Client: What is the target?

Consultant: A probable nicotinate-nucleotide adenylyltransferase from Xanthomonadales, or possibly one domain of it.

Client: We are pairing it with a 63-residue minibinder.

Target sequence: MKALALLGGTFDPVHVGHLRAAIEAREALDAEELRLLPCALPPHRDRPSVGPEQRLQMLERAVAGLPRISCDPRELQRRGPSYSYDTLVSVRAEIGEQRPLVLVLGADAFAGLPGWYRWREIIDLAHIAVLSRPDAHGLIDPRLEELLAMTGTAEPAQLSRSPAGRVLRLEIPPLPVSSTLIRARLGQGRNVRYLVPDPVIELIREQGWYGASNGMDRSDL

Starting binder: MTDEQREWLEQFLEHQDFDGYPELRAAVRALLDDDDAEEGDFDDFFDRFASTPAMKGAYRFYD

In silico complex, binder last:
Amino acid sequence: MKALALLGGTFDPVHVGHLRAAIEAREALDAEELRLLPCALPPHRDRPSVGPEQRLQMLERAVAGLPRISCDPRELQRRGPSYSYDTLVSVRAEIGEQRPLVLVLGADAFAGLPGWYRWREIIDLAHIAVLSRPDAHGLIDPRLEELLAMTGTAEPAQLSRSPAGRVLRLEIPPLPVSSTLIRARLGQGRNVRYLVPDPVIELIREQGWYGASNGMDRSDL
Amino acid sequence: MTDEQREWLEQFLEHQDFDGYPELRAAVRALLDDDDAEEGDFDDFFDRFASTPAMKGAYRFYD
Repeated sequence: MKALALLGGTFDPVHVGHLRAAIEAREALDAEELRLLPCALPPHRDRPSVGPEQRLQMLERAVAGLPRISCDPRELQRRGPSYSYDTLVSVRAEIGEQRPLVLVLGADAFAGLPGWYRWREIIDLAHIAVLSRPDAHGLIDPRLEELLAMTGTAEPAQLSRSPAGRVLRLEIPPLPVSSTLIRARLGQGRNVRYLVPDPVIELIREQGWYGASNGMDRSDL
Repeated sequence: MTDEQREWLEQFLEHQDFDGYPELRAAVRALLDDDDAEEGDFDDFFDRFASTPAMKGAYRFYD
């Protein structure tokens, strides 16, 4: 049975780094579908940002036409923190107990996993796929070392054989792109083409999001 | 603070394991106990702690 994969994030805005990670993960897992899960992020007064509906709109534009990649707005429809445990409980209720479910995490997110709400129980609801760089390394929390010793696998095919319970390391070529970089460039009036999909750039310019679009050179799109 | 910000903090305080994060717990309690806290106080709190693993788990940071 092919897995369902989930990739969460702020997507403020979505960029090619997110989209390449989604495509690479879906293909490596041979998942039936990968869903991008925008979180409900509280407003920040000291930086340009947009609300959850605007982030979802950009995300939908970014994945339009991509096969087997979609958006799931469930975290935006909840109040309070966007806990992965709660999300996985609700997804498991939707898809049943038998379908493999894979939570896709960046390496930095995985490194912080012991700080997450009910983090030890996450593996009972889903597999975890960790996106890592070929050169990634560092000291890891002993609690994560223990988890990896009990549940680790190097074989993506193992994740299709059970609903949950394994941690897989996926090696993904890194792209040096972040939403922080994108917002900084937009605030400086700089071009973000090929870092952000064109339909998303068009929407940002039309709406004046991230404080930069007034006076932005239209020749770049 | 807005009702949404207060509810977020209340759920965070109730559910988060603050072992290893005593300053974060203290900051959450200080905001909730302050009847005069404003939206800017919530934003300052969030900015101060945004990079901690506990906060990243609560708002699922993937930049």

What is the site like?

Consultant: It includes the target's loops around Leu41 to Arg45 and Arg79 to Tyr83, which meet the binder's first and third helices. The binder's tail reaches the target's Gly8 and His18. Every structure here is computed, and every gain, loss or tie is an estimate rather than a measurement. Each step is compared with the parent, the best design so far.

Client: I'm curious whether Phe46→His, in the binder's third helix, leaves the target bound more firmly than the parent does.

Consultant: No, less firmly, by prediction. Phe46 packs against the target's Leu41, Pro42 and His44, while the variant has no reliable placement. A smaller, more polar ring probably suits that largely nonpolar patch less well.

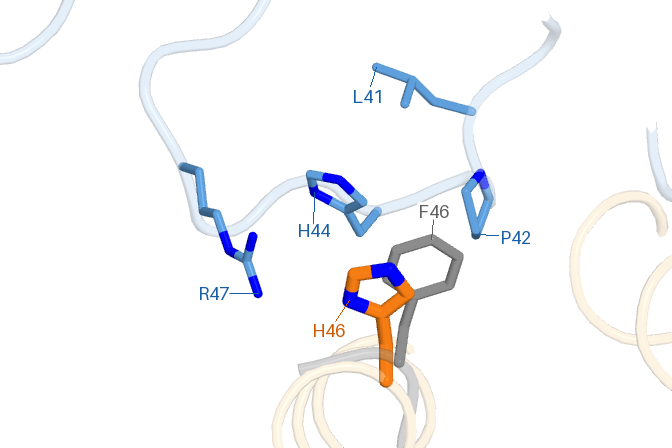
Phe46→His near the target's Leu41, Pro42, His44 and Arg47, with the old side chain gray, the new one orange and target residues blue. Throughout, dashed lines are the polar contacts of just the one model drawn; the description keeps to bonds found in a majority of the models.

Client: Glu4→Gln, in the binder's first helix, would impair recognition of the target. True?

Consultant: True, recognition is predicted to suffer. Glu4 only grazes the target's Arg79, and with glutamine the binding arrangement becomes uncertain. So faint a contact does little to explain the loss.

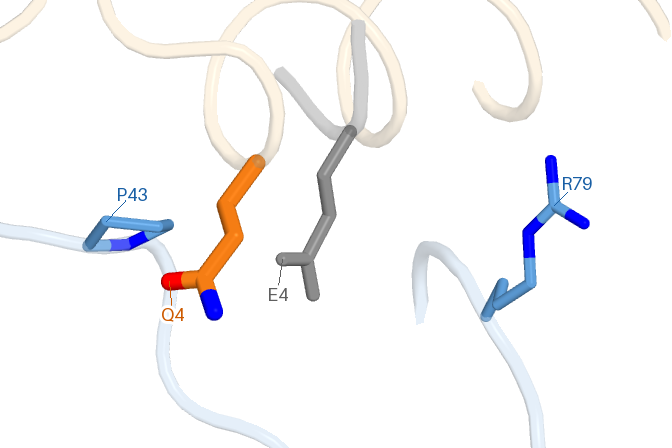
Glu4→Gln beside the target's Pro43 and Arg79.

Client: What is the effect of the binder's loop change Tyr21→Ser?

Consultant: Neutral, as modelled. Tyr21 rests on the target's Gly115, whereas serine makes no lasting contact. Elsewhere, the binder's Phe42 and Tyr59 lose packing while its Glu4 and Gln5 gain contacts, perhaps compensating. The parent stays.

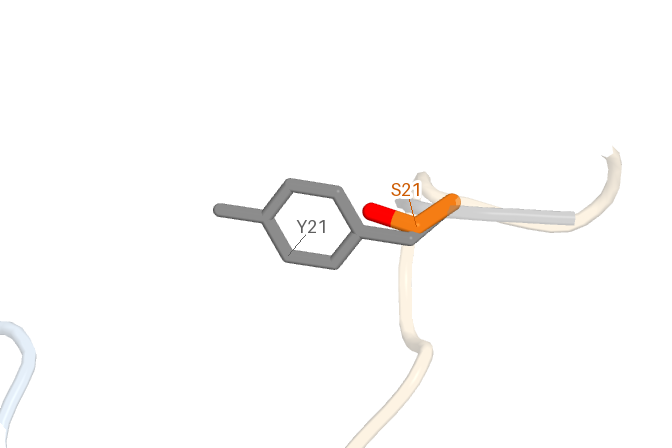
Tyr21→Ser, with the old binder laid onto the new pose and no target residue close enough to draw.

Client: Is binding lower or higher after Ala54→Pro, in the binder's fourth helix?

Consultant: Neither; it is predicted to be essentially the same. Alanine brushes the target's Gly115 and proline packs against it, but the added contact brings no clear benefit. Alanine is kept.

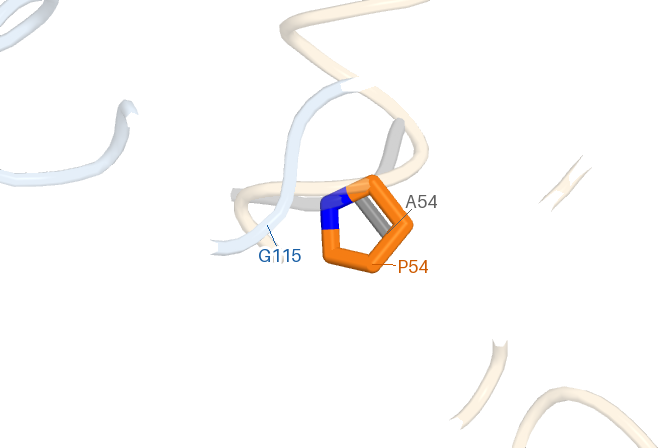
Ala54→Pro next to the target's Gly115.

Client: Does His15→Phe, in the binder's first helix, hold the target more firmly?

Consultant: No, less firmly, according to the model. His15 packs against the target's Tyr83 and Tyr117, but the phenylalanine variant cannot be placed with confidence. Histidine's compact, polar ring may fit beside those tyrosines better.

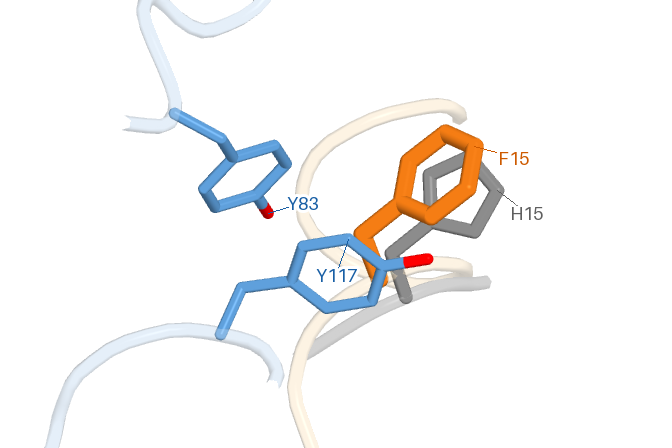
His15→Phe by the target's Tyr83 and Tyr117, with the variant laid onto the earlier design's pose.

Client: Suppose I say that Glu7→Ala, in the same helix, impairs recognition. Is that true?

Consultant: Not true; predicted recognition stays steady. Glu7 packs on the target's Arg79 and forms a salt bridge with it, and alanine gives up both. That charge pair appears dispensable, possibly because water competes for it. The parent is unchanged.

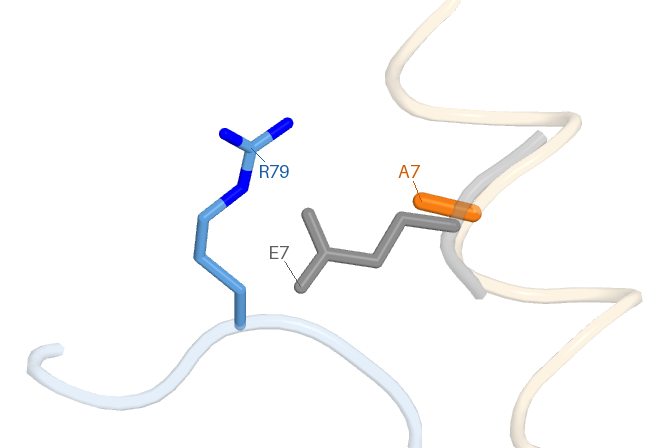
Glu7→Ala beside the target's Arg79.

Client: What effect does Glu7→Tyr have on binding?

Consultant: Positive, in the prediction. Tyrosine gives up the salt bridge but packs against the target's Gly80 as well as Arg79, and the binder's Gln5 gains contact with the target's Pro43. Since alanine only ties, the gain probably comes from the ring's broad surface and not simply from removing a charge. Tyr7 is carried forward.

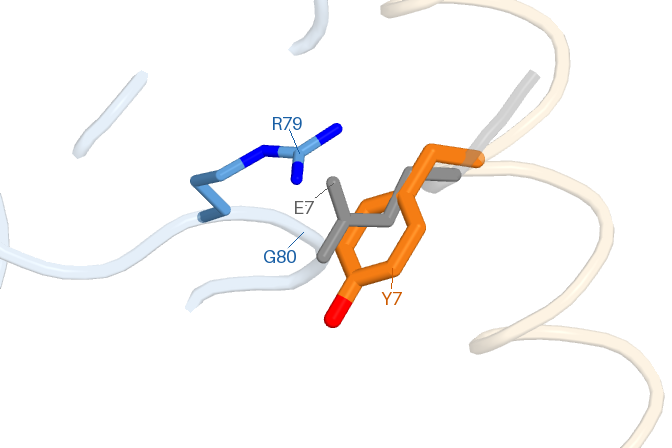
Glu7→Tyr with the target's Arg79 and Gly80.

Client: Does binding go down or up with the binder's Ala54→Ser?

Consultant: Predicted binding goes far down. Alanine's light touch on the target's Gly115 gives way to a complex with no dependable arrangement. Serine's hydroxyl might be poorly accommodated, but the contacts do not account for so large a drop.

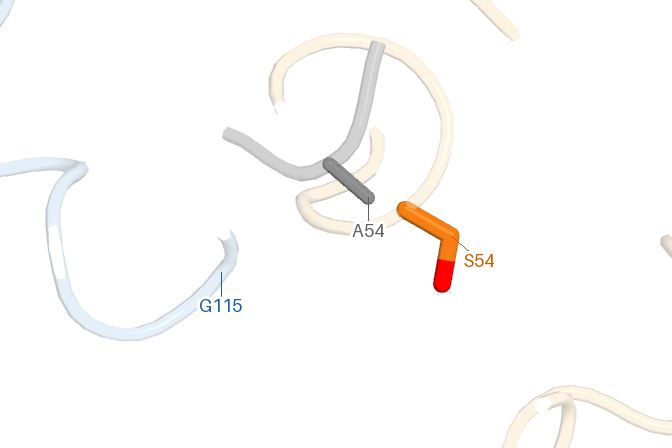
Ala54→Ser next to the target's Gly115.

Client: I'd like to know whether Tyr7→Trp together with Pro53→Thr, in the binder's fourth helix, gives a firmer hold.

Consultant: No, a far weaker one is expected. In the parent, Tyr7 lies on the target's Arg79 and Gly80, and Pro53 on its Gly112. The variant has no trustworthy pose. A bulkier ring or the loss of proline's rigidity could be responsible, and this step cannot separate them.

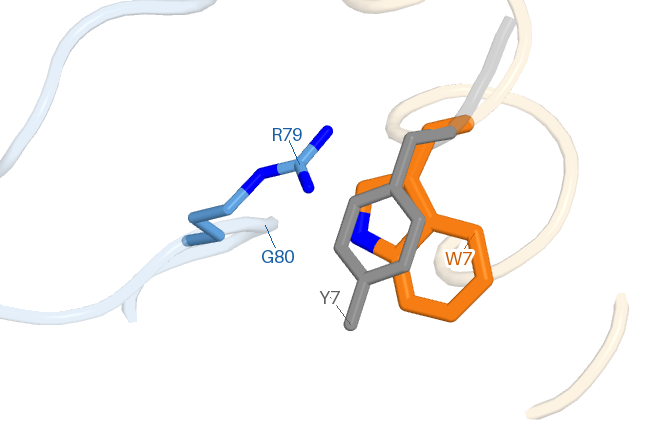
Tyr7→Trp near the target's Arg79 and Gly80.

Client: The binder's Glu4→Asp would impair recognition. True or false?

Consultant: True, as computed. In the current parent, Glu4 packs on the target's Pro43 and forms a salt bridge with Arg79. The shorter aspartate keeps the bridge but loses the packing, and the binder's Tyr21 and Arg60 also shed contacts. Charge alone seems insufficient here.

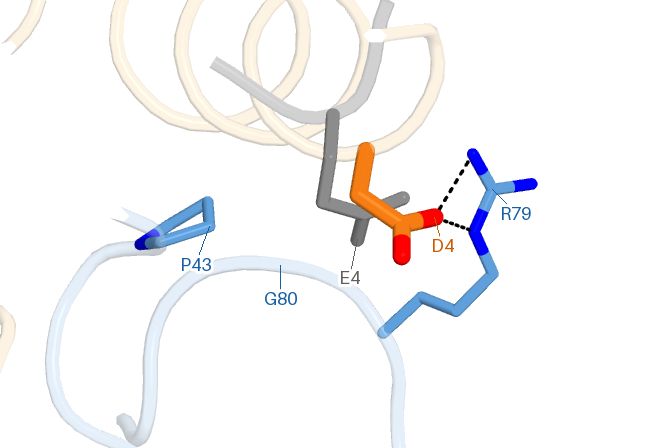
Glu4→Asp among the target's Pro43, Arg79 and Gly80.

Client: How does Glu4→Phe affect binding?

Consultant: Positively, by prediction. Phenylalanine trades the salt bridge and the Pro43 contact for packing on the target's Pro42 and Arg79. The binder's Gly40 gains a backbone hydrogen bond to the target's Arg45, while its Trp8 and Phe46 lose contact with Pro42. With glutamine and aspartate both worse than glutamate, the likely advantage is a large nonpolar face against proline and the arginine's flank. Phe4 joins Tyr7 in the parent.

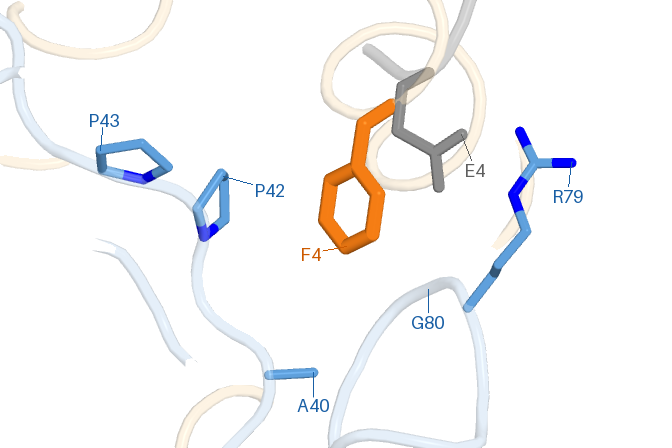
Glu4→Phe amid the target's Ala40, Pro42, Pro43, Arg79 and Gly80.

Client: Is binding lower or higher after Phe12→Val, in the binder's first helix?

Consultant: Much lower, in the model. Phe12 packs on the target's Pro81, and the valine variant finds no convincing placement. Valine has less reach and is less comfortable in a helix, so either the contact or the binder's fold may suffer.

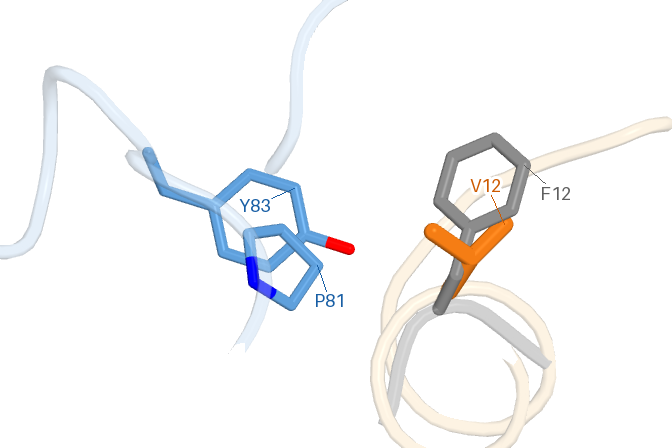
Phe12→Val near the target's Pro81 and Tyr83, with the variant laid onto the earlier design's pose.

Client: Would Gln16→Ile, in the loop after that helix, leave the target more firmly bound?

Consultant: No, far less firmly, the prediction says. Gln16 hydrogen-bonds to the backbone of the target's Gly115. Isoleucine's side chain cannot, and it merely skims the target's Tyr83. The binder's Phe4 gains packing, but its Arg60 loses a backbone hydrogen bond with the target's Thr10. Those polar links seem worth more than the extra packing.

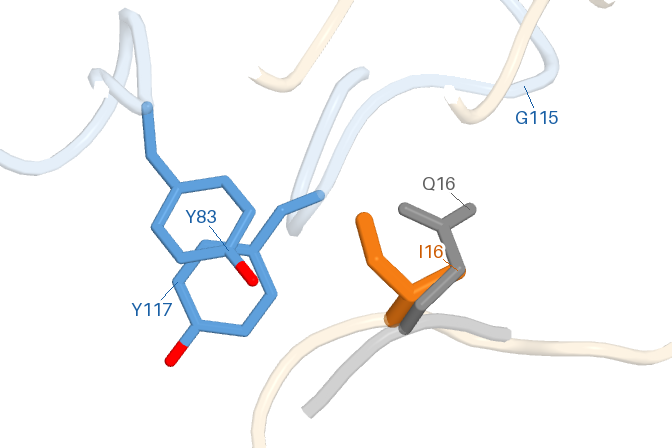
Gln16→Ile near the target's Tyr83, Gly115 and Tyr117.

Client: Is it true that the binder's Ala54→Leu would impair recognition?

Consultant: True, and the predicted loss is large. Alanine sits lightly by the target's Gly115, while leucine leaves the pose unresolved. Size alone cannot explain this position, since small serine also fares badly and proline is tolerated. A compact, nonpolar residue may be what fits.

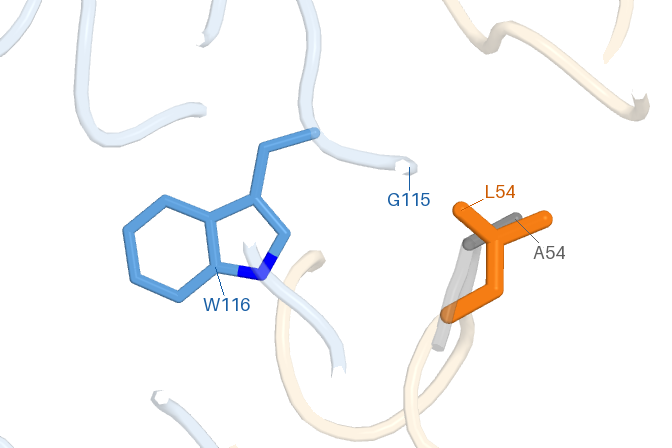
Ala54→Leu beside the target's Gly115 and Trp116.

Client: What is the effect of Asp3→Phe, near the start of the binder's first helix?

Consultant: Strongly negative, as modelled. Asp3 has only a glancing contact with the target's Arg79, and the variant has no well-defined pose. The contacts leave this unexplained, though aspartate often stabilizes the beginning of a helix.

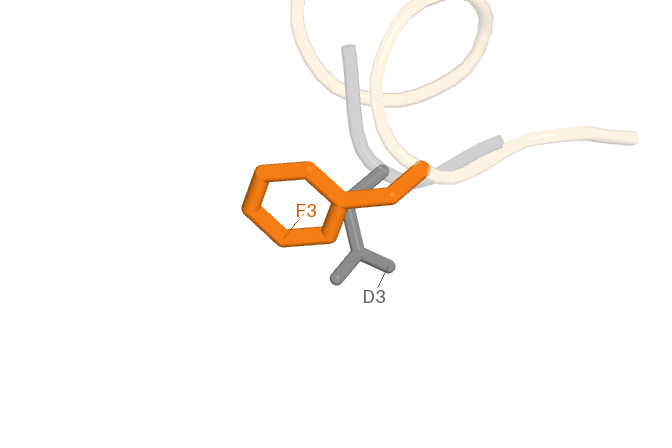
Asp3→Phe, with no target residue close enough to draw.

Client: Is binding lower or higher with both Lys56→Ser, in the binder's fourth helix, and Phe61→Arg, in its tail?

Consultant: Higher, by prediction. Lys56 hardly reaches the target's Asp108 and Trp116, and neither Ser56 nor the old Phe61 holds a steady contact. Arg61, however, packs on the target's Gly8, Leu105 and Trp116, forms a salt bridge with Glu75, and hydrogen-bonds to the Ser82 backbone. Its own backbone pairs with the target's Gly106.

Arginine's long stem and charged tip look well suited to this mixed pocket, but neither change is tested alone, so the credit belongs to the pair. The binder's Phe4 also gains packing, while its Asp47 lets go of the target's His44. Both changes are carried forward.

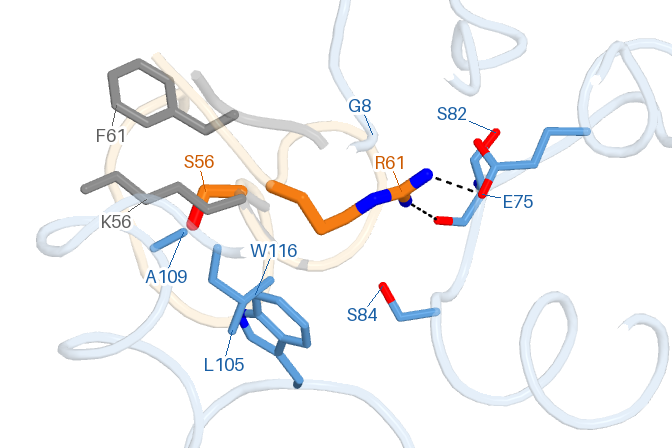
Phe61→Arg and Lys56→Ser with the target's Gly8, Glu75, Ser82, Ser84, Leu105, Ala109 and Trp116, the old binder laid onto the new pose.

Client: I'm curious whether Tyr62→Phe, also in the binder's tail, gives a firmer hold.

Consultant: No, the predicted hold is far weaker. Both rings pack on the target's Leu7, His18, Ala21, Gly106 and Leu131. However, the backbone hydrogen bond with the target's Gly8 is replaced by one to His18, and the binder's Phe4 loses some packing. The hydroxyl may help seat the tail, though it shows no hydrogen bond of its own to the target. Tyrosine stays.

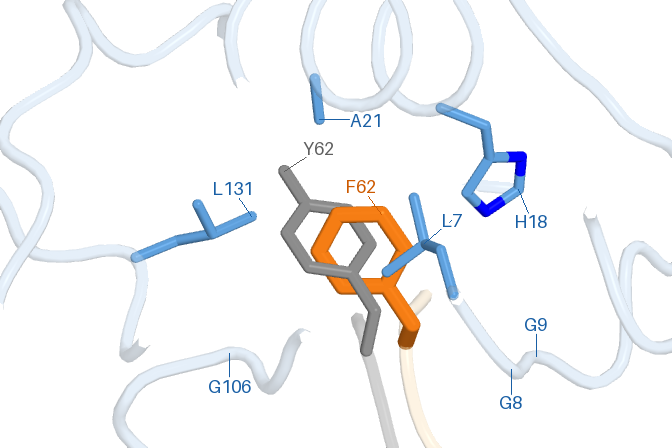
Tyr62→Phe among the target's Leu7, Gly8, Gly9, His18, Ala21, Gly106 and Leu131.

Client: Which design comes out best overall?

Consultant: The one carrying Glu4→Phe, Glu7→Tyr, Lys56→Ser and Phe61→Arg. It is predicted to bind far better than the starting binder, with a confidently modelled interface.

Final binder: MTDFQRYWLEQFLEHQDFDGYPELRAAVRALLDDDDAEEGDFDDFFDRFASTPAMSGAYRRYD

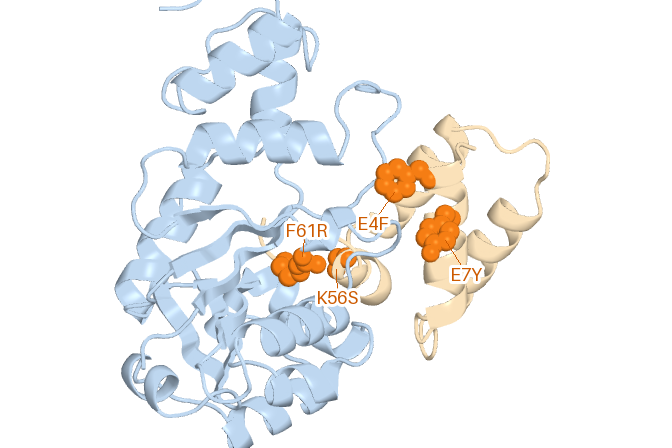
The whole final complex, with the target pale blue, the binder pale orange and the side chains that differ from the start as orange spheres.

Client: So what does this target want from a binder?

Consultant: The predictions favor aromatic surfaces against its proline-rich loops. The binder's Phe4 covers the target's Ala40 to Pro43, Pro52 and Arg79, and Tyr7 lies on Arg79 and Gly80. Both outdo glutamates that form salt bridges. Phenylalanine is also preferred at binder positions 12 and 46, against the target's Pro81 and Leu41 respectively.

Elsewhere they favor specific polar groups on the binder: His15 beside the target's Tyr83 and Tyr117, and Gln16 bonding to its Gly115 backbone. In the tail, they favor Arg61 reaching the target's Glu75, tested only alongside Ser56, and Tyr62 packed by the target's Leu7 and His18.

They argue against purely nonpolar replacements at binder positions 15, 16 and 62, glutamine or aspartate at 4, valine at 12, histidine at 46, and Trp7 combined with Thr53. Light contact is no guarantee that a position is free to vary: the predictions favor keeping the binder's Asp3, and alanine or proline at 54.